User: The target is a PadR transcription regulator N-terminal domain-containing protein from Candidatus Bathyarchaeota.

Target sequence: MGVKRIALNENDRIQLYIREVRERCLKSFLDVIIAYLLFIKPSWGYEIIAKIYGKLHILLSPGVVYPLLHSMEKKGLVKKERLERKEIYSLTEEGKKWLKQMLDASSYENVEFLHRYIQATAHESLEDWGEAAVEEHL

Starting minibinder: MSREEALQEAKDLMDKVIELSKKLYSPGTVEYLREWAEMAIEEADVDSEEGRRFAVRVLKSQIKDPEQRKYLEEFERALERLRKLQ

The predicted pose of the binder on its target:
């Protein structure tokens, strides 16, 4: 008697948007994430990619990770050392100091700045907008 | 076979896989595949079995064309020859 429906329900649609926002936020802090991994253990490019994939389920390509490591090296945050033909990355003393400051500033409230900005400037309309938009659809 | 010769063989096979990719995918996807193929070579060259397998798995997830898969299999065998020269 039941009818199967393959189309996404409202909860599934919300989860797709949550994932999209999460990925944008994580990519914006990718240098901090890499710095934290290197603080725990010096690593080479593959290990960085594999650890991020294992912990965060984001598959970064070498074309994303290596330019970022180069940028961090130019800023004096990381250094590389050749060991057994591998380029091992680690934090400099300046990198450790920078990482601490970034983690200290990454409180829950600071990470949610977009949501709080919208609430502070249009709190009532945002909540009402969601209901009005749903009722106007065909 | 020397290490240098095995490394060059792997690079030549990578080039064949990438040339075929240009007929099948966008330029952005071709570059993505090249990046992973280069990592596979680098990891094989330093006898990183886990890194080599990881990169090859990514390539196999994107490369589905049967003819291109045959060249990818040749590439994978070349990577194993390179690894054995450690």
């Amino acid at each position: 008697m039941g009818v199967k429906r393959i189309a996404l329900n409202e909860n599934d649609r919300i989860q797709l948007y949550i994932r999209e926002v999460r990925e944008r936020c994580l990519k914006s802090f990718l240098d901090v994430i890499i710095a934290y991994l290197l603080f725990i253990k010096p690593s080479w490019g593959y290990e960085i990619i594999a650890k991020i994939y294992g912990k965060l389920h984001i598959l970064l390509s070498p074309g994303v990770v290596y330019p970022l490591l180069h940028s961090m090296e130019k800023k004096g945050l990381v250094k590389k050392e050749r060991l057994e033909r591998k380029e091992i990355y680690s934090l400099t003393e300046e990198g450790k100091k920078w990482l601490k400051q970034m983690l200290d500033a990454s409180s829950y409230e600071n990470v949610e700045f977009l949501h709080r900005y919208i609430q502070a400037t249009a709190h009532e309309s945002l909540e009402d907008w969601g209901e009005a938009a749903v009722e106007e659809h065909l | 076979m020397s290490r240098e010769e095995a490394l060059q063989e792997a690079k030549d096979l990578m080039d064949k896989v990438i040339e075929l990719s240009k007929k099948l995918y966008s330029p952005g996807t071709v570059e993505y595949l090249r990046e992973w193929a280069e990592m596979a070579i680098e990891e094989a060259d330093v006898d990183s079995e886990e890194g080599r397998r990881f990169a090859v798995r990514v390539l196999k997830s994107q490369i589905k064309d049967p003819e291109q898969r045959k060249y990818l299999e040749e590439f994978e065998r070349a990577l194993e020859r390179l690894r054995k020269l450690q």

Advisor: All structures and changes in binding discussed here come from computation, not measurement.

User: Step 1 changes the binder by R3M, Y32H, E50I and F54Y. On the target, Arg3 lies near the like-charged Arg85, Tyr32 rests on Ser61, Glu50 grazes Tyr46, and Phe54 sits against Tyr46, Ile49, Tyr53 and Leu59. What happens?

Advisor: The modelled interface deteriorates sharply, leaving no reliable pose. One possibility is that the hydroxyl added at binder position 54 suits that greasy patch poorly, but any of the changes could be responsible.

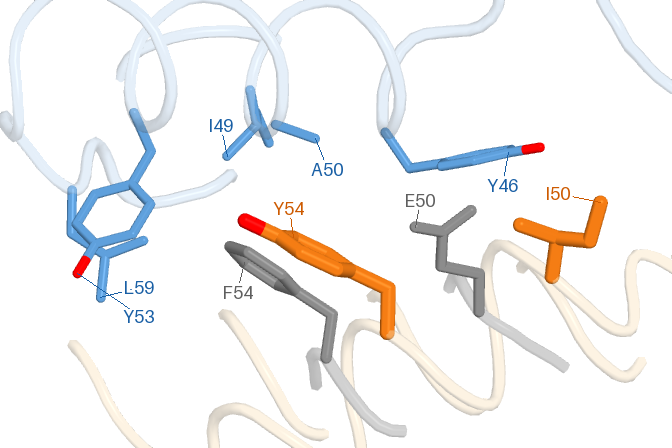
F54Y and E50I near target Tyr46, Ile49, Tyr53 and Leu59, with old side chains gray, new ones orange and target residues blue. These views use one predicted model apiece and draw its polar contacts as dashes; the text counts only contacts that most of the models share.

User: Step 2 makes R3Y and E35V. Binder Arg3 neighbors target Arg85, while Glu35, in helix 2, contacts target Pro62 and hydrogen-bonds to Ser61 and the Gly63 backbone.

Advisor: The pair is predicted to be strongly deleterious, and the binder's placement becomes uncertain. Valine cannot make those side-chain hydrogen bonds and is a poorer helix former, which may explain it.

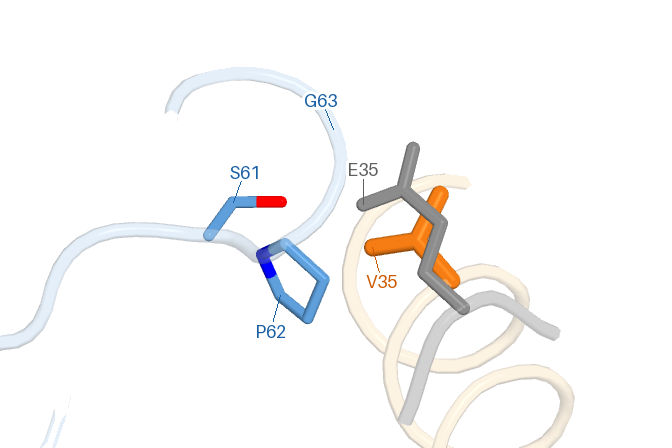
E35V beside target Ser61, Pro62 and Gly63.

User: Step 3 is S48A with E50Y. The binder's loop residue Ser48 only brushes target Trp44, as Glu50 does target Tyr46.

Advisor: Affinity is expected to fall steeply, with no dependable binding mode. Such light contacts do not explain a loss this large.

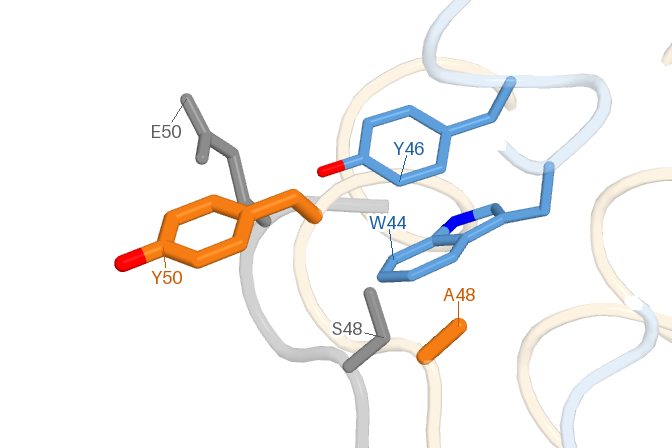
E50Y and S48A near target Trp44 and Tyr46.

User: What about R3F, D45E, F54Y and Q86L in step 4? Binder Arg3 and Gln86 lie near target Arg85, Asp45 makes a backbone hydrogen bond with it, and Phe54 covers the target's Ile49 patch.

Advisor: They are predicted to destabilize the complex greatly, and no convincing pose emerges. F54Y is again a suspect, though not an isolated one.

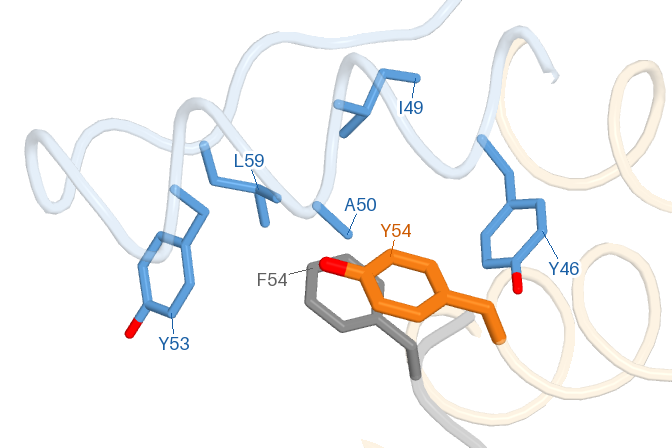
F54Y among target Tyr46, Ile49, Tyr53 and Leu59.

User: Step 5 brings E35Q, V46A and E50K. Binder Glu35 bonds to target Ser61 and Gly63, Val46 leans on target Arg85 and Lys86, and Glu50 skims target Tyr46.

Advisor: The modelled interface improves, and this becomes the baseline. Binder Gln35 keeps the Gly63 bond but loses the one to Ser61, and Ala46 retains valine's partners. Lys50 now lies against target Tyr46, and Arg3 against target Arg85. Lysine's long, positively tipped chain may suit an aromatic ring, but the credit is shared.

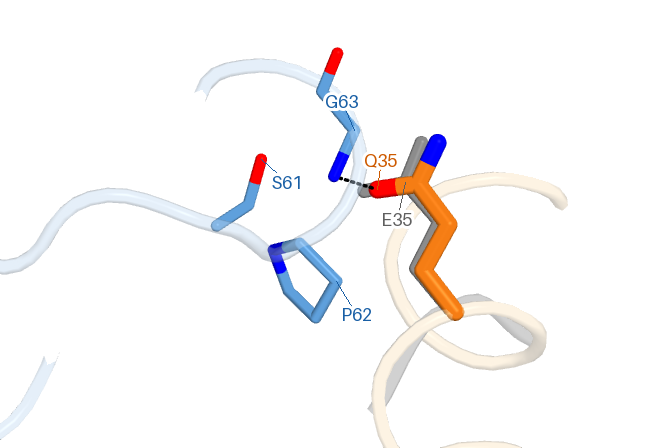
E35Q beside target Ser61, Pro62 and Gly63.

User: Step 6 applies Q35N, W36I and E42S to that baseline. In binder helix 2, Gln35 meets target Pro62 and Gly63, Trp36 spans Ile49, Leu59, Ser61 and Pro62, and Glu42 just reaches Tyr66.

Advisor: A large drop in affinity is expected, and the pose is unresolved. Every replacement is smaller, and isoleucine probably cannot cover the surface that tryptophan does.

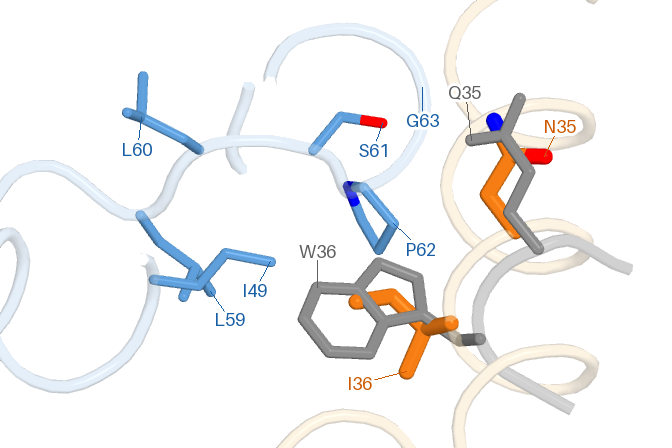
W36I and Q35N near target Ile49, Leu59, Ser61, Pro62 and Gly63.

User: Step 7 is K50E and F54E, in binder helix 3. Both old residues touch target Tyr46, and Phe54 also contacts Ile49, Ala50, Tyr53 and Leu59.

Advisor: The modelled interface deteriorates badly, with no trustworthy arrangement. Burying a carboxylate against hydrophobic side chains is likely costly, and the lysine contact is given up too.

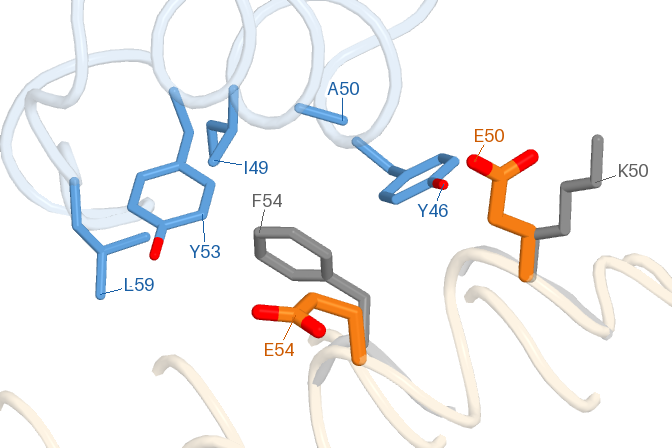
F54E and K50E, overlaid on the earlier pose, near target Tyr46, Ile49, Tyr53 and Leu59.

User: Step 8 combines R3M, Y32E and E43D. Binder Arg3 touches target Arg85, Tyr32 touches Ser61, and Glu43 hydrogen-bonds to Trp44 while resting against Tyr46.

Advisor: This is predicted to be highly deleterious. Binder Glu32 still meets target Ser61, but Met3 has no lasting contact, and Asp43 merely grazes Tyr46 and Lys86. Binder Met39 loses target Ile49 and Tyr66, although Ser48 gains a bond to Lys86. Aspartate seems too short to reach Trp44.

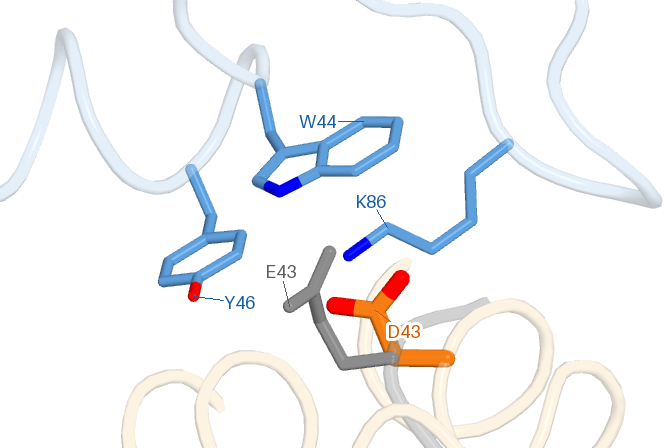
E43D near target Trp44, Tyr46 and Lys86.

User: And K50M with G51E in step 9? Binder Lys50 lies along target Tyr46, which Gly51 hardly reaches.

Advisor: They are expected to reduce affinity greatly, and the binder finds no clear position. Glycine may leave room that a larger residue fills, though losing lysine's charge could also matter.

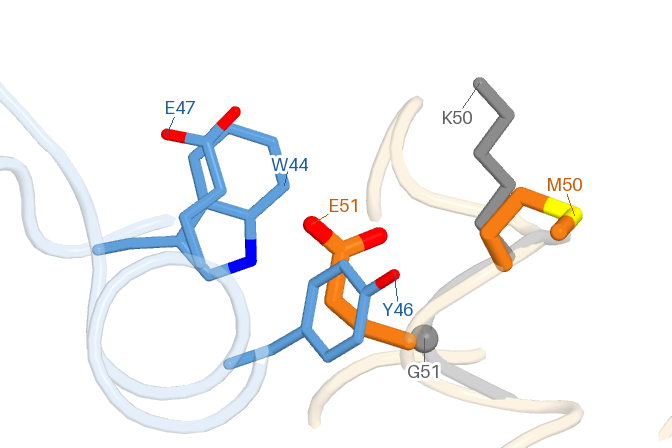
G51E and K50M, overlaid on the earlier pose, near target Trp44, Tyr46 and Glu47.

User: Step 10 pairs G51N with F54Y. Binder Gly51 is at the edge of target Tyr46, and Phe54 fills the adjoining hydrophobic patch.

Advisor: The complex is predicted to be heavily destabilized, with no credible pose. Both changes add polar bulk near that target ring, perhaps crowding it.

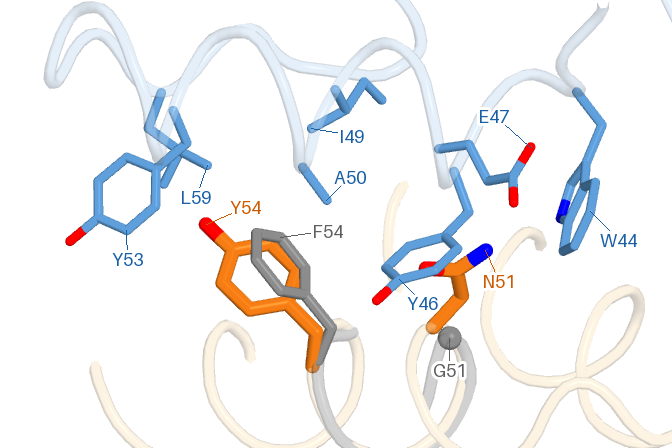
F54Y and G51N, overlaid on the earlier pose, near target Tyr46, Ile49, Tyr53 and Leu59.

User: Step 11 makes R3Y and L85A. Binder Arg3, in helix 1, touches target Arg85, while binder Leu85 has no persistent target contact.

Advisor: The pair is predicted to be beneficial and becomes the baseline. Binder Tyr3 only brushes target Arg85, and Ala85 stays off the interface. Relief of charge repulsion is plausible, but earlier variants that removed Arg3 alongside other changes fared poorly, so it is no guarantee.

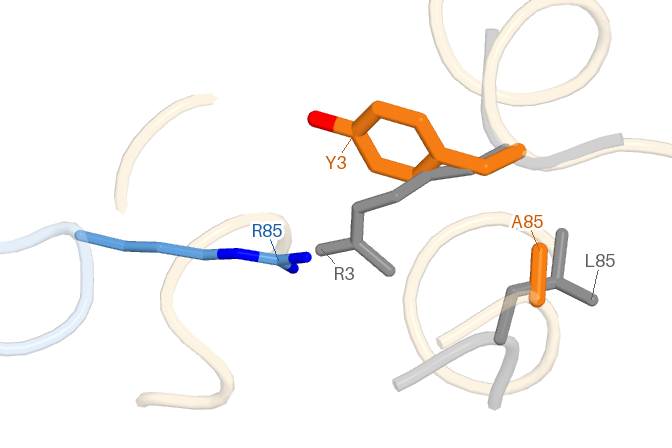
R3Y and L85A with target Arg85, the old binder overlaid on the new pose.

User: Step 12 involves L24R, M39F, E42R and Y71K. Binder Leu24 and Tyr71 make no regular target contact. Met39 nestles among target Tyr46, Ile49, Pro62 and Tyr66, and Glu42 grazes Tyr66.

Advisor: These are expected to enhance affinity, and all carry forward. Binder Phe39 keeps methionine's partners and adds target Gly45, Arg42 settles against Tyr66, and Arg24 and Lys71 remain away from the target. Binder Ser48 gains a hydrogen bond to target Trp44, and Ala46 a backbone bond to Lys86, though Gln35 loses its bond to Gly63. The ring may fill the hollow better, with arginine complementing the tyrosine, but neither is tested alone.

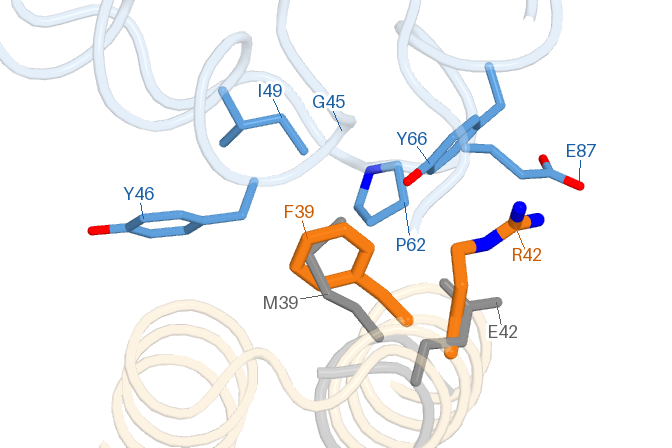
M39F and E42R near target Gly45, Tyr46, Ile49, Pro62 and Tyr66.

User: Step 13 is K50Q, V58A and Q86M. Binder Lys50 contacts target Tyr46, while Val58 and Gln86 lightly touch target Leu59 and Arg85, respectively.

Advisor: The modelled interface deteriorates markedly. Binder Gln50 still meets target Tyr46 and Met86 rests on Arg85, but Ala58 loses touch. Binder Trp36 also loses target Ile49, Glu43 loses Tyr46, and the Ser48 bond to Trp44 disappears, suggesting a wider loosening.

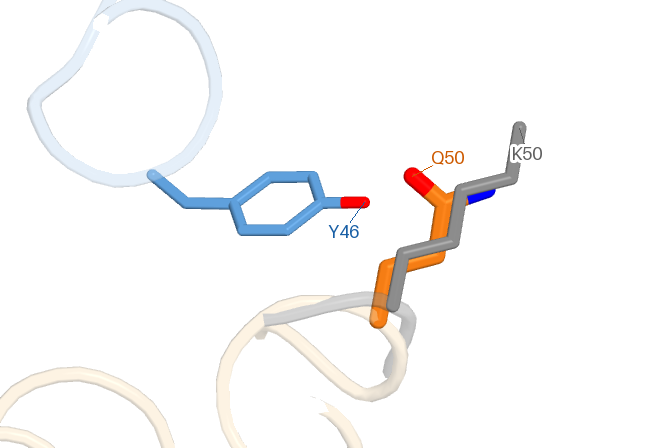
K50Q beside target Tyr46.

User: Step 14 tries E43S, F54Y and R83H. Binder Glu43 bonds to target Trp44, Phe54 occupies the Ile49 patch, and Arg83, in helix 4, has a backbone hydrogen bond with target Arg85.

Advisor: The prediction is strongly deleterious, without a reliable pose. Serine probably cannot reach as glutamate does, and every variant with binder Tyr54 so far has fared badly.

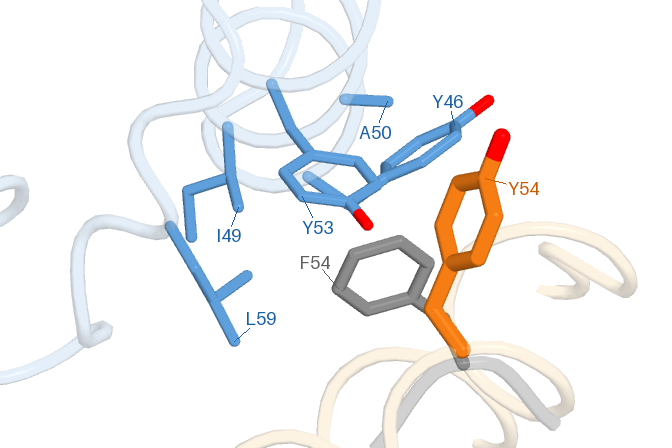
F54Y against target Tyr46, Ile49, Tyr53 and Leu59.

User: Step 15 makes A46Y and D47L at the end of binder helix 2. Ala46 touches target Lys86 and shares a backbone bond with it, and Asp47 lies against target Arg85.

Advisor: Affinity is expected to drop substantially. The binder's new Tyr46 reaches target Trp44, Arg85, Lys86 and Glu87, and Leu47 stays against Arg85. Yet the hydrogen bonds from binder positions 46, 48 and 83 vanish, though Gln86 gains one to target Arg85. The bulk may disturb a close fit, and leucine cannot complement arginine's charge.

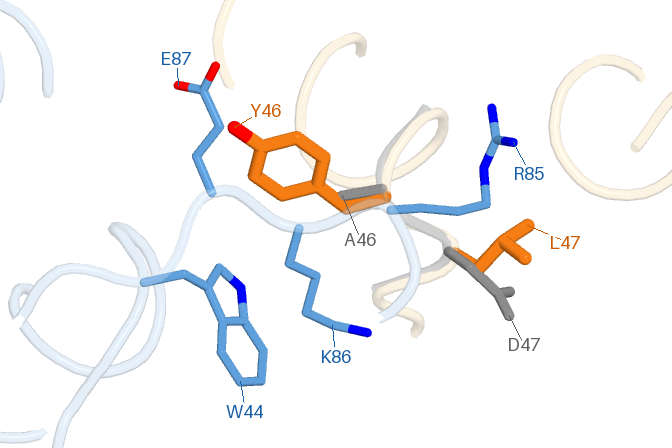
A46Y and D47L near target Trp44, Arg85, Lys86 and Glu87.

User: Step 16 restores starting residues through R24L, F39M, A46V and K50E. Binder Arg24 is off the interface, Phe39 fills the hollow by target Gly45, Ala46 bonds to Lys86, and Lys50 meets target Tyr46.

Advisor: This is predicted to destabilize the complex considerably. Binder Met39 lacks the Gly45 and Tyr66 contacts, Val46 trades Lys86 for Arg85, and Ser48 loses Trp44, though Glu50 still touches target Tyr46. That supports the replaced residues as a group.

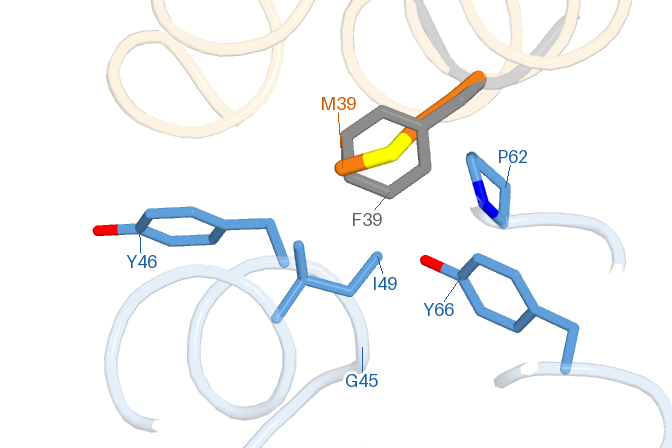
F39M among target Gly45, Tyr46, Ile49, Pro62 and Tyr66.

User: Step 17 is A46V, K50I and R83H. Binder Ala46 and Arg83 have backbone bonds with target Lys86 and Arg85, and Lys50 rests on target Tyr46.

Advisor: The modelled interface deteriorates severely, and the docking is uncertain. Branched valine may hinder the close approach to Lys86, although the other changes could matter as much.

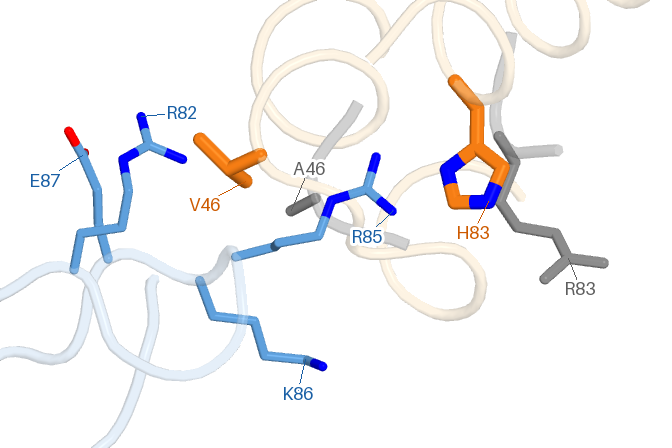
A46V and R83H near target Arg85, Lys86 and Glu87.

User: Step 18 combines Y32L, W36F, A46W and D47V. Binder Tyr32 touches target Ser61, Trp36 stretches from Ile49 to Pro62, Ala46 bonds to Lys86, and Asp47 meets Arg85.

Advisor: They are expected to reduce affinity sharply. Binder Leu32 and Phe36 keep the same partners, but Trp46 touches target Lys86 without the backbone bond, Val47 loses Arg85, and Phe39 loses Gly45 and Ile49. Small gains elsewhere do not compensate. Bulk at binder position 46 may again shift the fit.

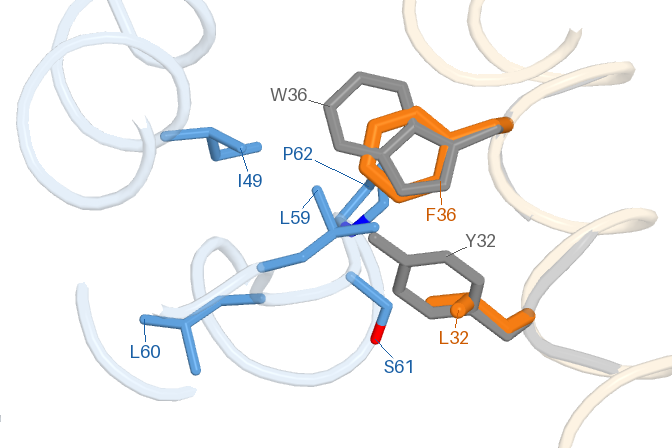
W36F and Y32L near target Ile49, Leu59, Ser61 and Pro62, the old binder overlaid on the new pose.

User: Step 19 makes Y32F, A46M and K50R. Binder Tyr32, Ala46 and Lys50 contact target Ser61, Lys86 and Tyr46, respectively.

Advisor: The set is predicted to be very deleterious, with no well-defined pose. Y32F and K50R are conservative, so enlarging binder Ala46 is a plausible but unproven cause.

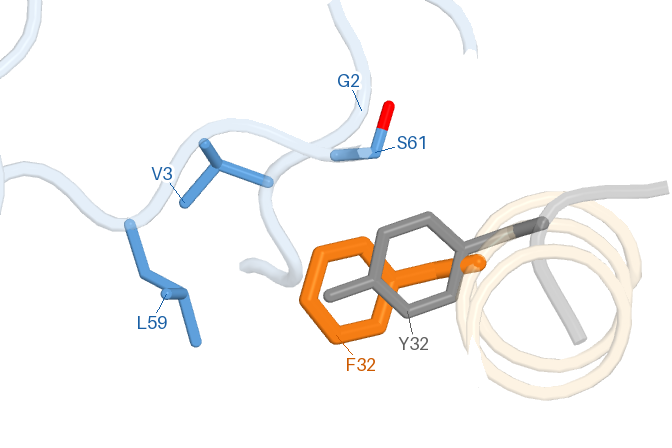
Y32F near target Leu59 and Ser61.

User: Which design comes out best?

Advisor: The one from step 12, which also carries the changes from steps 5 and 11. Its modelled interface is confident and greatly improved over the start.

Final sequence: MSYEEALQEAKDLMDKVIELSKKRYSPGTVEYLRQWAEFAIREADADSEKGRRFAVRVLKSQIKDPEQRKKLEEFERALERLRKAQ

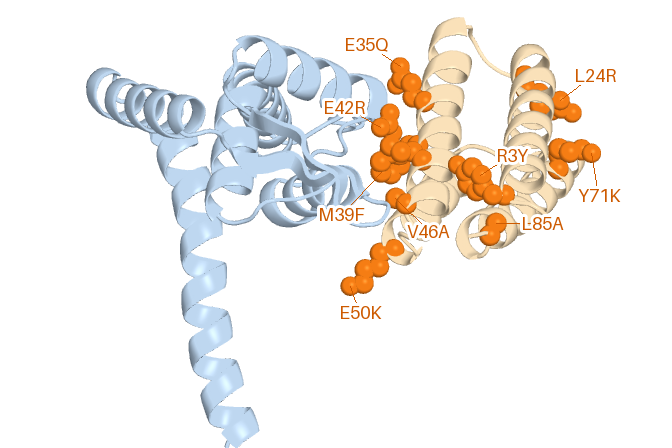
The final complex, with the target pale blue, the binder pale orange and side chains that differ from the start as orange spheres.

User: What does this target want from a binder?

Advisor: The predictions favor an aromatic core of binder Trp36, Phe39 and Phe54, covering the target surface formed by Tyr46, Ile49, Tyr53, Leu59, Pro62 and Tyr66. Around it, they favor long, positive side chains against tyrosines, with binder Arg42 on target Tyr66 and Lys50 on target Tyr46.

Polar groups hold the edges. Binder Glu43 and Ser48 hydrogen-bond to target Trp44, and Gln35, which in the final model bonds to target Ser61, sits there alongside Tyr32. At target Arg85 and Lys86, the models favor a small binder Ala46, an acidic Asp47 and backbone bonds involving positions 45, 46 and 83, with a neutral Tyr3 nearby.

They disfavor polar groups at binder position 54, shorter side chains at 35, 36 and 43, and added bulk at 46 or 51. Because every step combines changes, these preferences are inferences from patterns, and none is established for a single residue.